# Greasy Ground Among Charges: A Nanobody Against a 3'-5' Exonuclease

The target is a 3'-5' exonuclease from *Megasphaera elsdenii*, possibly one domain of it; such enzymes trim nucleic acids from the 3' end. The site poses a mixed chemical problem. Isoleucines, a proline and a valine offer greasy surface, but lysine, glutamate and aspartate stand close by, so a binder must bury oily side chains while answering charges of both signs.

Target sequence: MPIGKICLDTETTGLDCFRDEIIELAIISYNGDILFHHRIKPLRRKSWPKASSVNGIYPEDLRNEKTIEYYRKEIQRIFDAADTVIGYNVTFDTDFLRSAHFVLPDIEIDVMEPFAVIYGDYNDYWGDYTWQKLTTCARYYHYDWGNTKAHGALADALATLYCYKKMAAHDHT

The binder is a nanobody, whose three variable loops (CDR1, CDR2 and CDR3) do most of the touching. Numbering runs sequentially along each chain shown, not by an antibody scheme.

Starting binder: QVQLVESGGGLVQAGGSLRLSCAASGFRIRFIYAAWYRQAPGKEREWVAAIDFFGRNTKYADSVKGRFTISRDNAKNTVYLQMNSLKPEDTAVYYCYVDRGEDYWGQGTQVTVSA

Modelled complex:
Amino acid sequence: MPIGKICLDTETTGLDCFRDEIIELAIISYNGDILFHHRIKPLRRKSWPKASSVNGIYPEDLRNEKTIEYYRKEIQRIFDAADTVIGYNVTFDTDFLRSAHFVLPDIEIDVMEPFAVIYGDYNDYWGDYTWQKLTTCARYYHYDWGNTKAHGALADALATLYCYKKMAAHDHT
Amino acid sequence: QVQLVESGGGLVQAGGSLRLSCAASGFRIRFIYAAWYRQAPGKEREWVAAIDFFGRNTKYADSVKGRFTISRDNAKNTVYLQMNSLKPEDTAVYYCYVDRGEDYWGQGTQVTVSA
């Protein structure tokens, strides 16, 4: 039986999984098939200017979107069928999903931490490797973003999966 | 040339212990997700334990929690499964699994736990 692996990415109203909310979620299969991709109207937050400046999603963009509760059964079914979730800084995304009361797959695989070691930018002050942006990881593995410079949750999930497969297949010392 | 070789299986009495090893050759496991699965006769292959590439995150099936420990030694290119307090229901062929961008499986090692 194949191992059920998914890759996901979220866009949020901010960085605090207890106060902020998911406003876009993409979940893809290990083969890159879209299992879920929607923008999501938050339940509580009315504005998020700082996050909007980074992710390009404004409150007016979401006025006709459904809430997370509309999608709950569909999303939970995907997580129940999966063994493993892959992401870039995956704990950020899974903390938000757990705060939204989802039960996640047992195994979480992060791409960011091992890539920081592979990339090799050691910070003597902290005694550890500097975390790298997904765009740096994608460039390192020669990922083709196509013609767009704007990256939403789906584009980032696809790039993350590509980087994961390259990292897993490459022989690193 | 890529190979996963399990060893350490055998016959053991209930309550006993075994340590399984999975030695990788033809590639390095350092940045690779690894897991152990098992398959009893007439049953589907089931997940047992998993470990991330740093050894920081380990996860276990409920049936083995507290009894089994997955570990890795990246310098030796090997993944381990320490199995304590073995029960007859642990009898199965145990498979090493890695994700190298595709699924890779070892050939398996038989574990038999007698009552």
């Amino acid at each position: 039986m194949p191992i059920g692996k998914i890759c996901l990415d979220t866009e949020t109203t901010g960085l605090d999984c207890f106060r902020d909310e998911i406003i876009e979620l993409a979940i893809i299969s290990y083969n890159g098939d879209i299992l879920f991709h929607h923008r999501i109207k938050p339940l509580r937050r009315k504005s998020w200017p700082k996050a909007s400046s980074v992710n390009g999603i404004y409150p007016e963009d979401l006025r006709n979107e459904k809430t997370i509760e509309y999608y709950r059964k569909e999303i939970q079914r995907i997580f129940d069928a999966a063994d493993t979730v892959i992401g870039y800084n995956v704990t950020f995304d899974t903390d938000f999903l757990r705060s939204a009361h989802f039960v996640l797959p047992d195994i979480e695989i992060d791409v960011m931490e091992p890539f920081a070691v592979i990339y090799g930018d050691y910070n003597d002050y902290w005694g550890d490797y500097t975390w790298q942006k997904l765009t740096t990881c994608a460039r390192y593995y020669h990922y083709d973003w196509g013609n767009t410079k704007a990256h939403g949750a789906l584009a980032d999930a696809l790039a993350t999966l590509y980087c994961y497969k390259k990292m897993a297949a490459h022989d690193h010392t | 040339q890529v190979q996963l070789v399990e060893s350490g299986g055998g016959l053991v009495q209930a309550g006993g212990s075994l340590r399984l090893s999975c030695a990788a050759s033809g590639f390095r496991i350092r940045f690779i997700y690894a897991a152990w699965y098992r398959q009893a006769p007439g049953k589907e292959r089931e997940w047992v334990a998993a470990i991330d590439f740093f050894g920081r995150n380990t996860k276990y099936a409920d049936s083995v929690k507290g009894r089994f420990t997955i570990s890795r030694d990246n310098a030796k290119n090997t993944v381990y499964l320490q199995m304590n307090s073995l029960k007859p229901e642990d009898t199965a062929v145990y498979y090493c699994y890695v994700d190298r961008g595709e699924d890779y499986w070892g050939q398996g090692t038989q574990v038999t736990v007698s009552a």

At the outset, CDR1 and CDR2 covered the target's Pro114 and Val117, while CDR3 reached its Lys5 and Tyr164. Each round tested swaps on the reference, the best design so far. Structures and outcomes alike were computed, never measured, and whether any of these designs really binds is unknown.

## Round 1: serine in place of Ile29

The swap put a small polar side chain in CDR1. Ile29 had made no steady contact with the target.

According to the prediction, serine made the binder far worse at holding the target, and the reference stayed as it was. The model no longer settled on a binding pose. The contacts do not explain so large a fall, since Ile29 had touched nothing steadily.

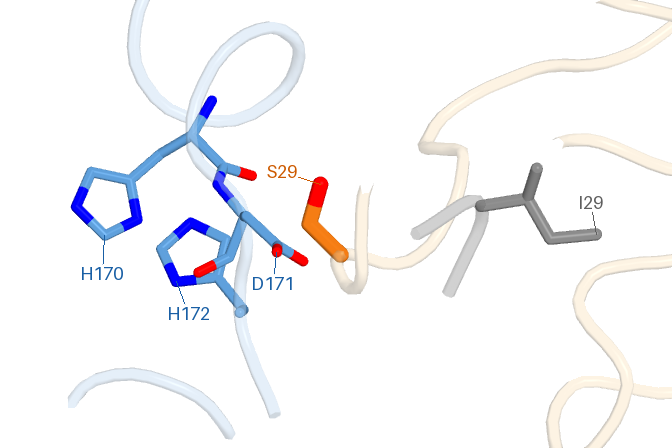
Serine (orange) in place of Ile29 (gray), laid onto the earlier pose near the target's His170, Asp171 and His172 (blue). Dashes in these pictures mark polar contacts in a single prediction; the text counts only contacts that most of the models share.

## Round 2: lysine in place of Asn57

This swap brought a positive charge to CDR2, where Asn57 had no steady partner on the target.

The binding call was no change, so the starting design remained the reference. Lys57 only grazed the target's Thr91, while Phe31 lost its packing on Pro114 and Lys59 its packing on Ile107. Probably the new charge earned little because it had found no acidic partner.

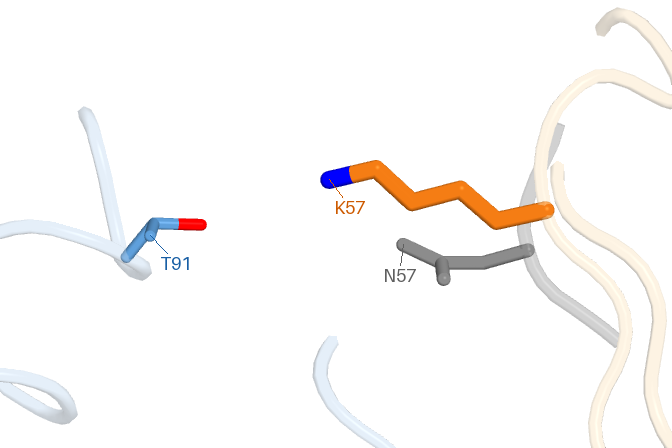
Lysine in place of Asn57, with the target's Thr91.

## Round 3: tyrosine in place of Phe53, glutamine in place of Arg56

Both swaps fell in CDR2. Phe53 had packed on the target's Pro114, and Arg56 had formed a salt bridge with its Glu113.

Under the pair, the predicted affinity did not move, and the reference was kept. Tyr53 still packed on Pro114, but Gln56 found no steady contact. Phe31 also let go of Pro114, and Lys59 of Asp106 and Ile107. Glutamine is uncharged and cannot replace a salt bridge, yet the model seemed to tolerate that loss in this pairing.

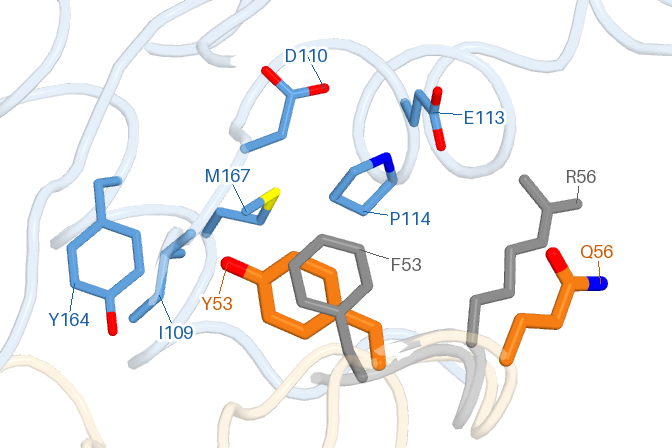
Tyrosine in place of Phe53 and glutamine in place of Arg56, with the target's Asp110, Glu113, Pro114 and Tyr164.

## Round 4: tryptophan in place of Phe31, proline in place of Asp99

In CDR1, Phe31 had packed on the target's Pro114, Val117, Ile118 and His172. In CDR3, Asp99 had hydrogen-bonded to Tyr30 and Tyr164 and packed on Tyr164.

According to the prediction, the pair made the binder far worse at holding the target; the reference stood. Neither new side chain could be placed with any assurance. Proline's side chain cannot form the hydrogen bonds aspartate made, which may be part of the cost, though tryptophan's share is unknown.

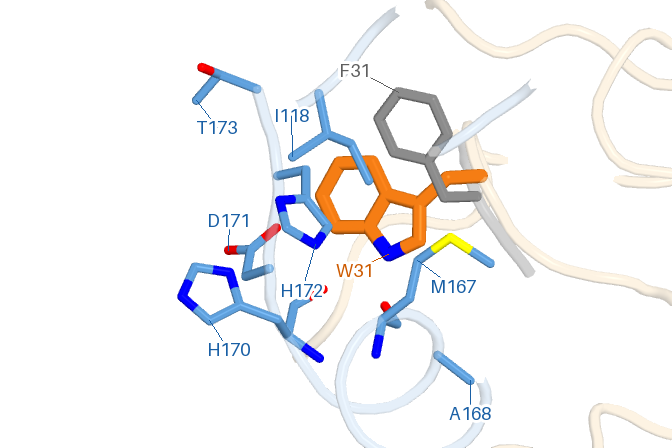
Tryptophan in place of Phe31, laid onto the earlier pose, with the target's Ile118, Met167, Asp171 and His172.

## Round 5: asparagine in place of Asp99, glycine in place of Asp103

Both swaps removed an acid from CDR3. Asp99 had its bonds to the target's Tyr30 and Tyr164; Asp103 formed a salt bridge with Lys5.

The binding call was a large predicted loss, and neither swap was kept. The modelled complex lost its definition. A likely reason is the missing negative charge opposite Lys5, but the two swaps were not tested apart.

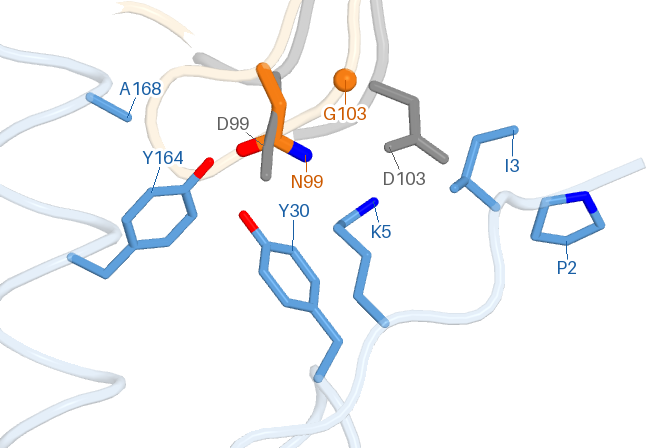
Asparagine in place of Asp99 and glycine in place of Asp103, laid onto the earlier pose, with the target's Ile3, Lys5, Tyr30 and Tyr164.

## Round 6: isoleucine in place of Arg30, alanine in place of Arg100

Here two arginines gave way to uncharged side chains. Arg30 in CDR1 had only brushed the target's Val117, while Arg100 in CDR3 had hydrogen-bonded to the backbone of Ala169.

Under these swaps, the predicted affinity moved plainly downward, and the reference did not change. No reliable interface emerged. Alanine's side chain cannot hydrogen-bond, so the lost link to Ala169 may have contributed.

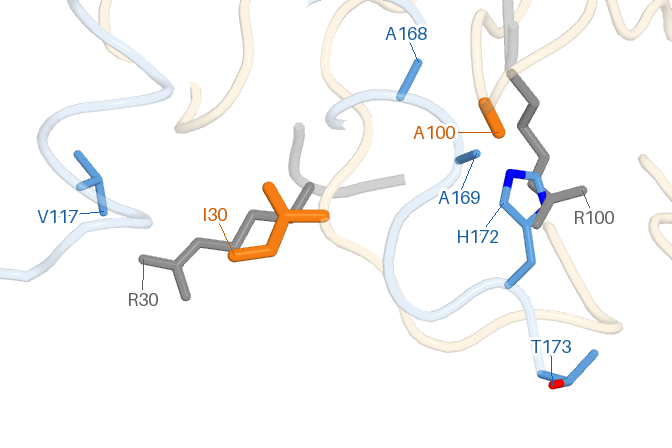
Alanine in place of Arg100 and isoleucine in place of Arg30, with the target's Val117, Ala169, His172 and Thr173.

## Round 7: valine in place of Tyr33, lysine in place of Asn57

Tyr33 in CDR1 had packed on the target's Ile107 and Ile109. Asn57, as before, had no steady contact.

According to the prediction, the pair made the binder better at holding the target, so both swaps entered the reference. Val33 kept Ile109 but not Ile107. Lys57 now formed a salt bridge with Glu113, taking over from Arg56, and Asp103 gained a hydrogen bond to the backbone of Ile3. Less happily, Asp52 lay near Glu113, like charge to like, as did Lys59 near Arg98; Phe54 lost Glu113 and Lys59 lost Ile107. Lysine alone had been neutral in round 2, so the gain probably rests on valine or on the combination.

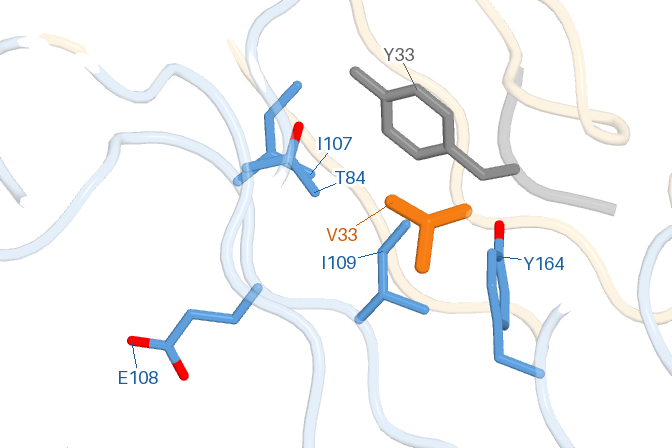
Valine in place of Tyr33, with the target's Ile107, Glu108, Ile109 and Tyr164.

## Round 8: threonine in place of Phe31, tyrosine in place of Ala35

Phe31 still packed on the target's Pro114, Val117, Ile118 and His172. Ala35, also in CDR1, made only slight contact with Ile107.

The binding call was a large predicted loss, and the reference carried on unaltered. The model gave no trustworthy position for either residue. Threonine is smaller and more polar than phenylalanine, so lost greasy contact may be to blame, but the bulkier Tyr35 could also have done harm.

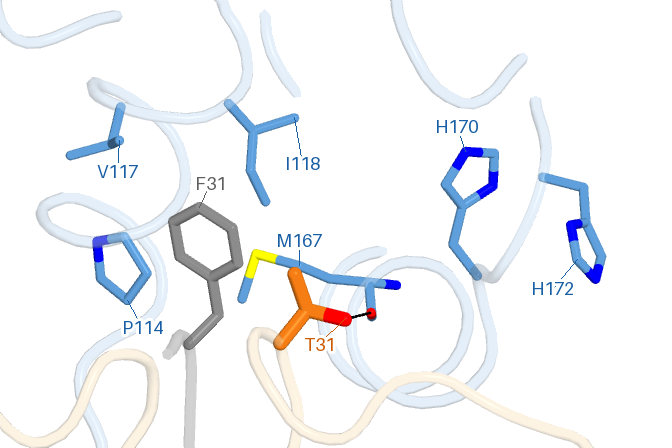
Threonine in place of Phe31, with the target's Pro114, Val117, Ile118 and His172.

## Round 9: aspartate in place of Arg30, glutamine in place of Arg56

In the reference, Arg30 hydrogen-bonded to the backbone of the target's Thr173, while Arg56 had no steady contact.

Under the pair, the predicted affinity moved plainly downward, and both arginines were retained. Asp30 came only marginally near His170, Gln56 touched nothing steadily, and Arg28 lost its packing on Asp171. Lys59 did gain a salt bridge with Glu108. A negative charge probably suits this edge poorly, since the target's own Asp171 is close.

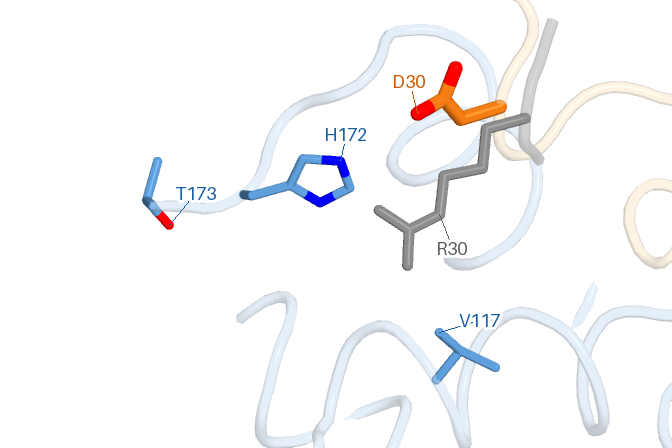
Aspartate in place of Arg30, with the target's Val117, His172 and Thr173.

## Round 10: tryptophan in place of Phe53, tyrosine in place of Arg56

Phe53 now packed on the target's Glu113 and Pro114; Arg56 remained without a steady partner.

According to the prediction, these swaps made the binder worse at holding the target, and the reference held. Yet Trp53 packed on Ile109, Pro114, Tyr164 and Met167 and hydrogen-bonded to the backbone of Asp110, and Phe54 gained Glu113 and Pro114. Tyr56 found nothing steady. Arg28 lost Asp171, and Arg30 lost Thr173. The contacts do not settle why a seemingly richer interface scored lower.

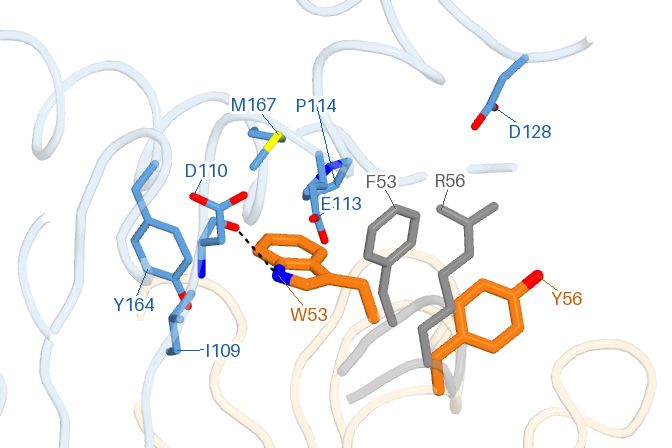
Tryptophan in place of Phe53 and tyrosine in place of Arg56, with the target's Ile109, Pro114, Tyr164 and Met167.

## Round 11: isoleucine in place of Phe31, tryptophan in place of Phe53

Phe31 had its four partners, Pro114, Val117, Ile118 and His172 of the target; Phe53 had Glu113 and Pro114.

The binding call was a plain predicted loss, leaving the reference in place. Ile31 kept no more than a faint touch on Asp171, and Trp53 packed on Pro114 alone. The contacts of Arg28 with Asp171 and Arg30 with Thr173 also went. Isoleucine lacks an aromatic ring and may be a poor stand-in at position 31, though tryptophan may share the cost.

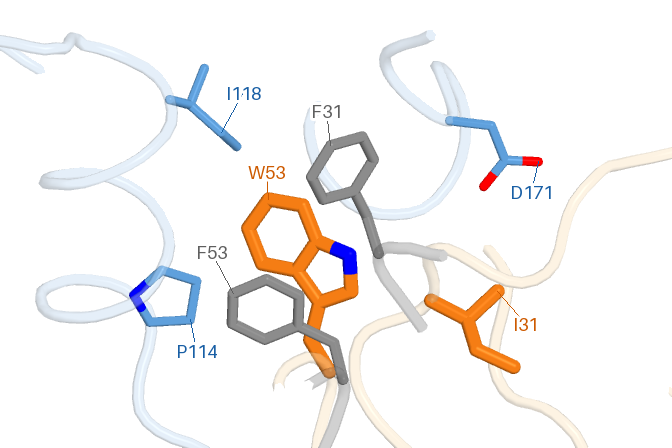
Isoleucine in place of Phe31 and tryptophan in place of Phe53, the old binder laid onto the new pose, with the target's Pro114, Ile118 and Asp171.

## Round 12: leucine in place of Phe53

This swap stood alone. It exchanged an aromatic side chain for a greasy but ringless one where Phe53 packed on the target's Glu113 and Pro114.

Under leucine, the predicted affinity moved sharply downward, and Phe53 stayed in the reference. The model could not fix the binder in place. Greasiness alone seems not to be enough here; the flat ring probably matters.

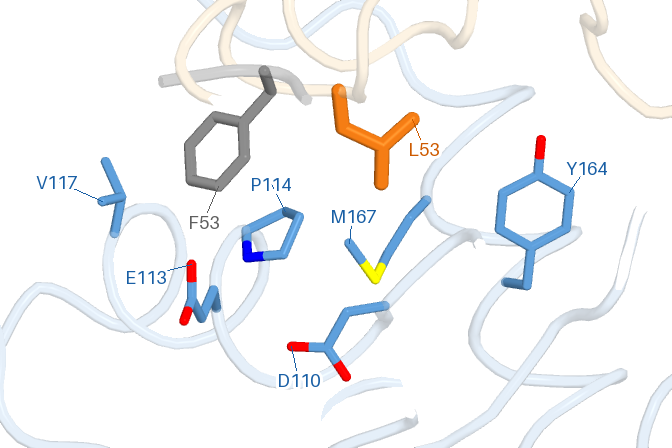
Leucine in place of Phe53, with the target's Glu113, Pro114, Val117 and Tyr164.

## Round 13: valine in place of Arg56, glycine in place of Asp103

Arg56 had no steady contact. Asp103 was busy: it formed a salt bridge with the target's Lys5, packed on Ile3 and hydrogen-bonded to the backbone of Ile3.

According to the prediction, the pair made the binder far worse at holding the target, and the reference was untouched. The expected interface dissolved. Glycine has no side chain to offer Lys5 or Ile3, which is the likelier cause, though valine was not tested separately.

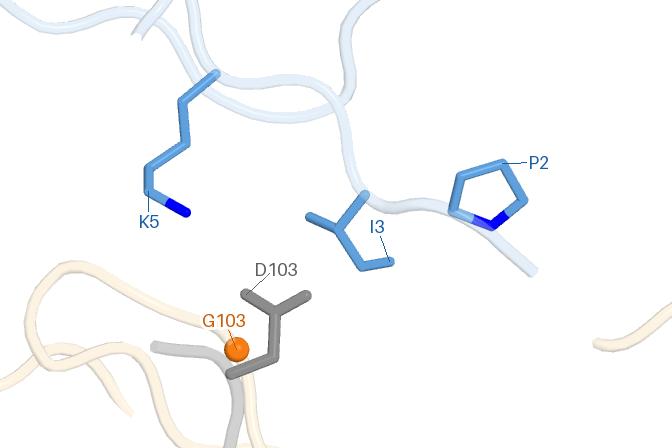
Glycine in place of Asp103, with the target's Pro2, Ile3 and Lys5.

## Round 14: serine in place of Ile29

The swap from round 1 returned, now on a reference carrying Val33 and Lys57. Ile29 again had no steady contact with the target.

The binding call was a large predicted gain, and Ser29 joined the reference. It hydrogen-bonded to Asp171. Ile32 gained packing on Tyr164, Val33 on Ile107 and Phe54 on Glu113, while Arg30 lost its bond to Thr173 and Phe31 its packing on Val117 and Ile118. A small polar side chain plausibly suits Asp171, but the contacts do not show why the same swap failed in the original background.

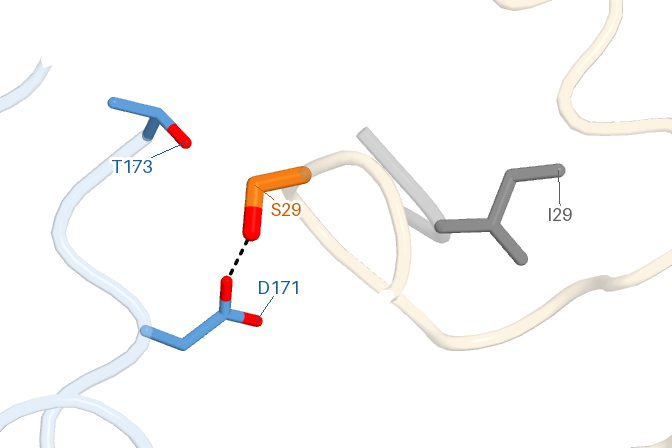
Serine in place of Ile29, the old binder laid onto the new pose, with the target's Asp171 and Thr173.

## Round 15: asparagine in place of Ala50, glutamate in place of Tyr97

Ala50 in CDR2 made minor contact with the target's Ile107. Tyr97 in CDR3 packed on Ile3 and Ile107.

Under the pair, the predicted affinity moved far downward, and the reference was unchanged. No firm pose survived. Glutamate's charge is a poor match for two isoleucines, a probable reason, although Asn50 may have added to the damage.

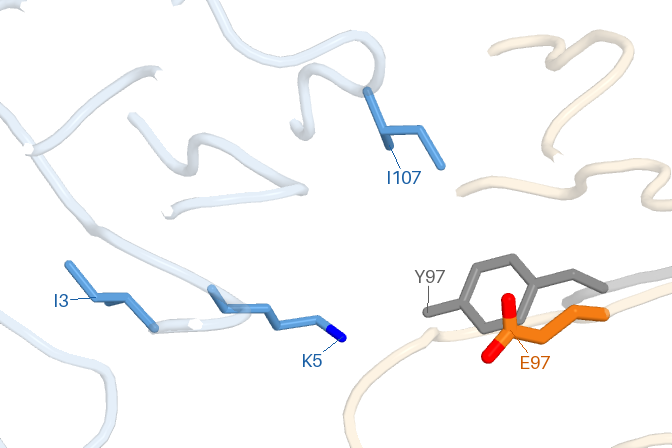
Glutamate in place of Tyr97, with the target's Ile3, Lys5 and Ile107.

## Round 16: leucine in place of Ile32, asparagine in place of Asp52

Ile32 in CDR1 packed on the target's Tyr164 and Met167. Asp52 in CDR2 sat near Glu113, negative beside negative.

According to the prediction, the pair made the binder better at holding the target, and both swaps were adopted. Leu32 packed on Ile109, Pro114 and Tyr164, and Asn52 hydrogen-bonded to Glu113. Tyr37 gained Ile3, Trp47 gained Ile107, and Arg45 formed a salt bridge with Asp83; the Gly101 backbone lost its hydrogen bond to Tyr164. Relief of the repulsion at Glu113 probably helped, but leucine's share cannot be separated.

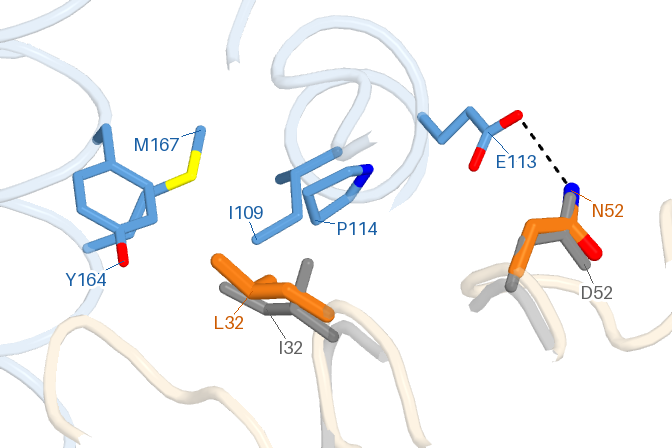
Leucine in place of Ile32 and asparagine in place of Asp52, with the target's Ile109, Glu113, Pro114 and Tyr164.

## What this target wants from a binder

The design from round 16 was the overall best, predicted to bind far better than the start. It carried Ser29, Leu32, Val33, Asn52 and Lys57.

Final binder: QVQLVESGGGLVQAGGSLRLSCAASGFRSRFLVAAWYRQAPGKEREWVAAINFFGRKTKYADSVKGRFTISRDNAKNTVYLQMNSLKPEDTAVYYCYVDRGEDYWGQGTQVTVSA

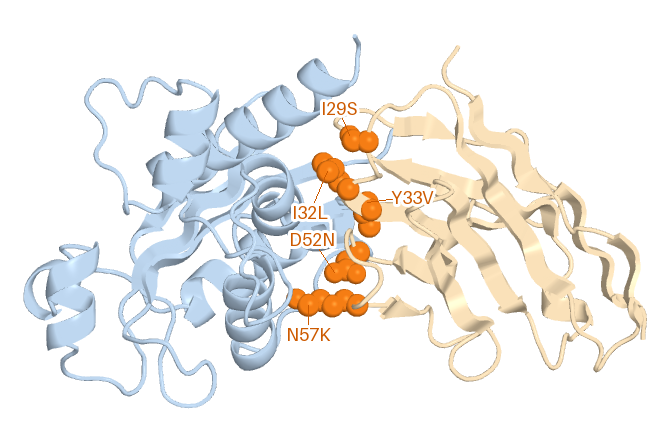
The whole final complex, target pale blue and binder pale orange, with the changed side chains as orange spheres.

The predictions favor greasy side chains over the target's isoleucines and Pro114: Leu32 and Val33 in CDR1, and Tyr97 in CDR3. Position 53 favors phenylalanine. Leucine alone failed badly there, tyrosine was neutral beside a second swap, and tryptophan lost in both its pairings. Phe31 is less certain: every replacement lost, but always in company, and it makes no listed contact in the final model.

Charges need matching. Keeping Asp99 and Asp103 is favored, since both face Lys5 in the final model and every pair that removed either one lost. Near Glu113, neutral Asn52 looks preferable to an acid. Lys57 helped only alongside Val33, and its final contact is with Thr91. Ser29 suits Asp171, but only in the later background. Arg100, which finally pairs with Asp171, also seems worth keeping, though it was tested only alongside a change at Arg30.

The predictions advise against an acid at position 30 or 97, and against glycine at 103, with the caution that each was tried only beside another swap. They also suggest retesting a failed swap once its surroundings have changed.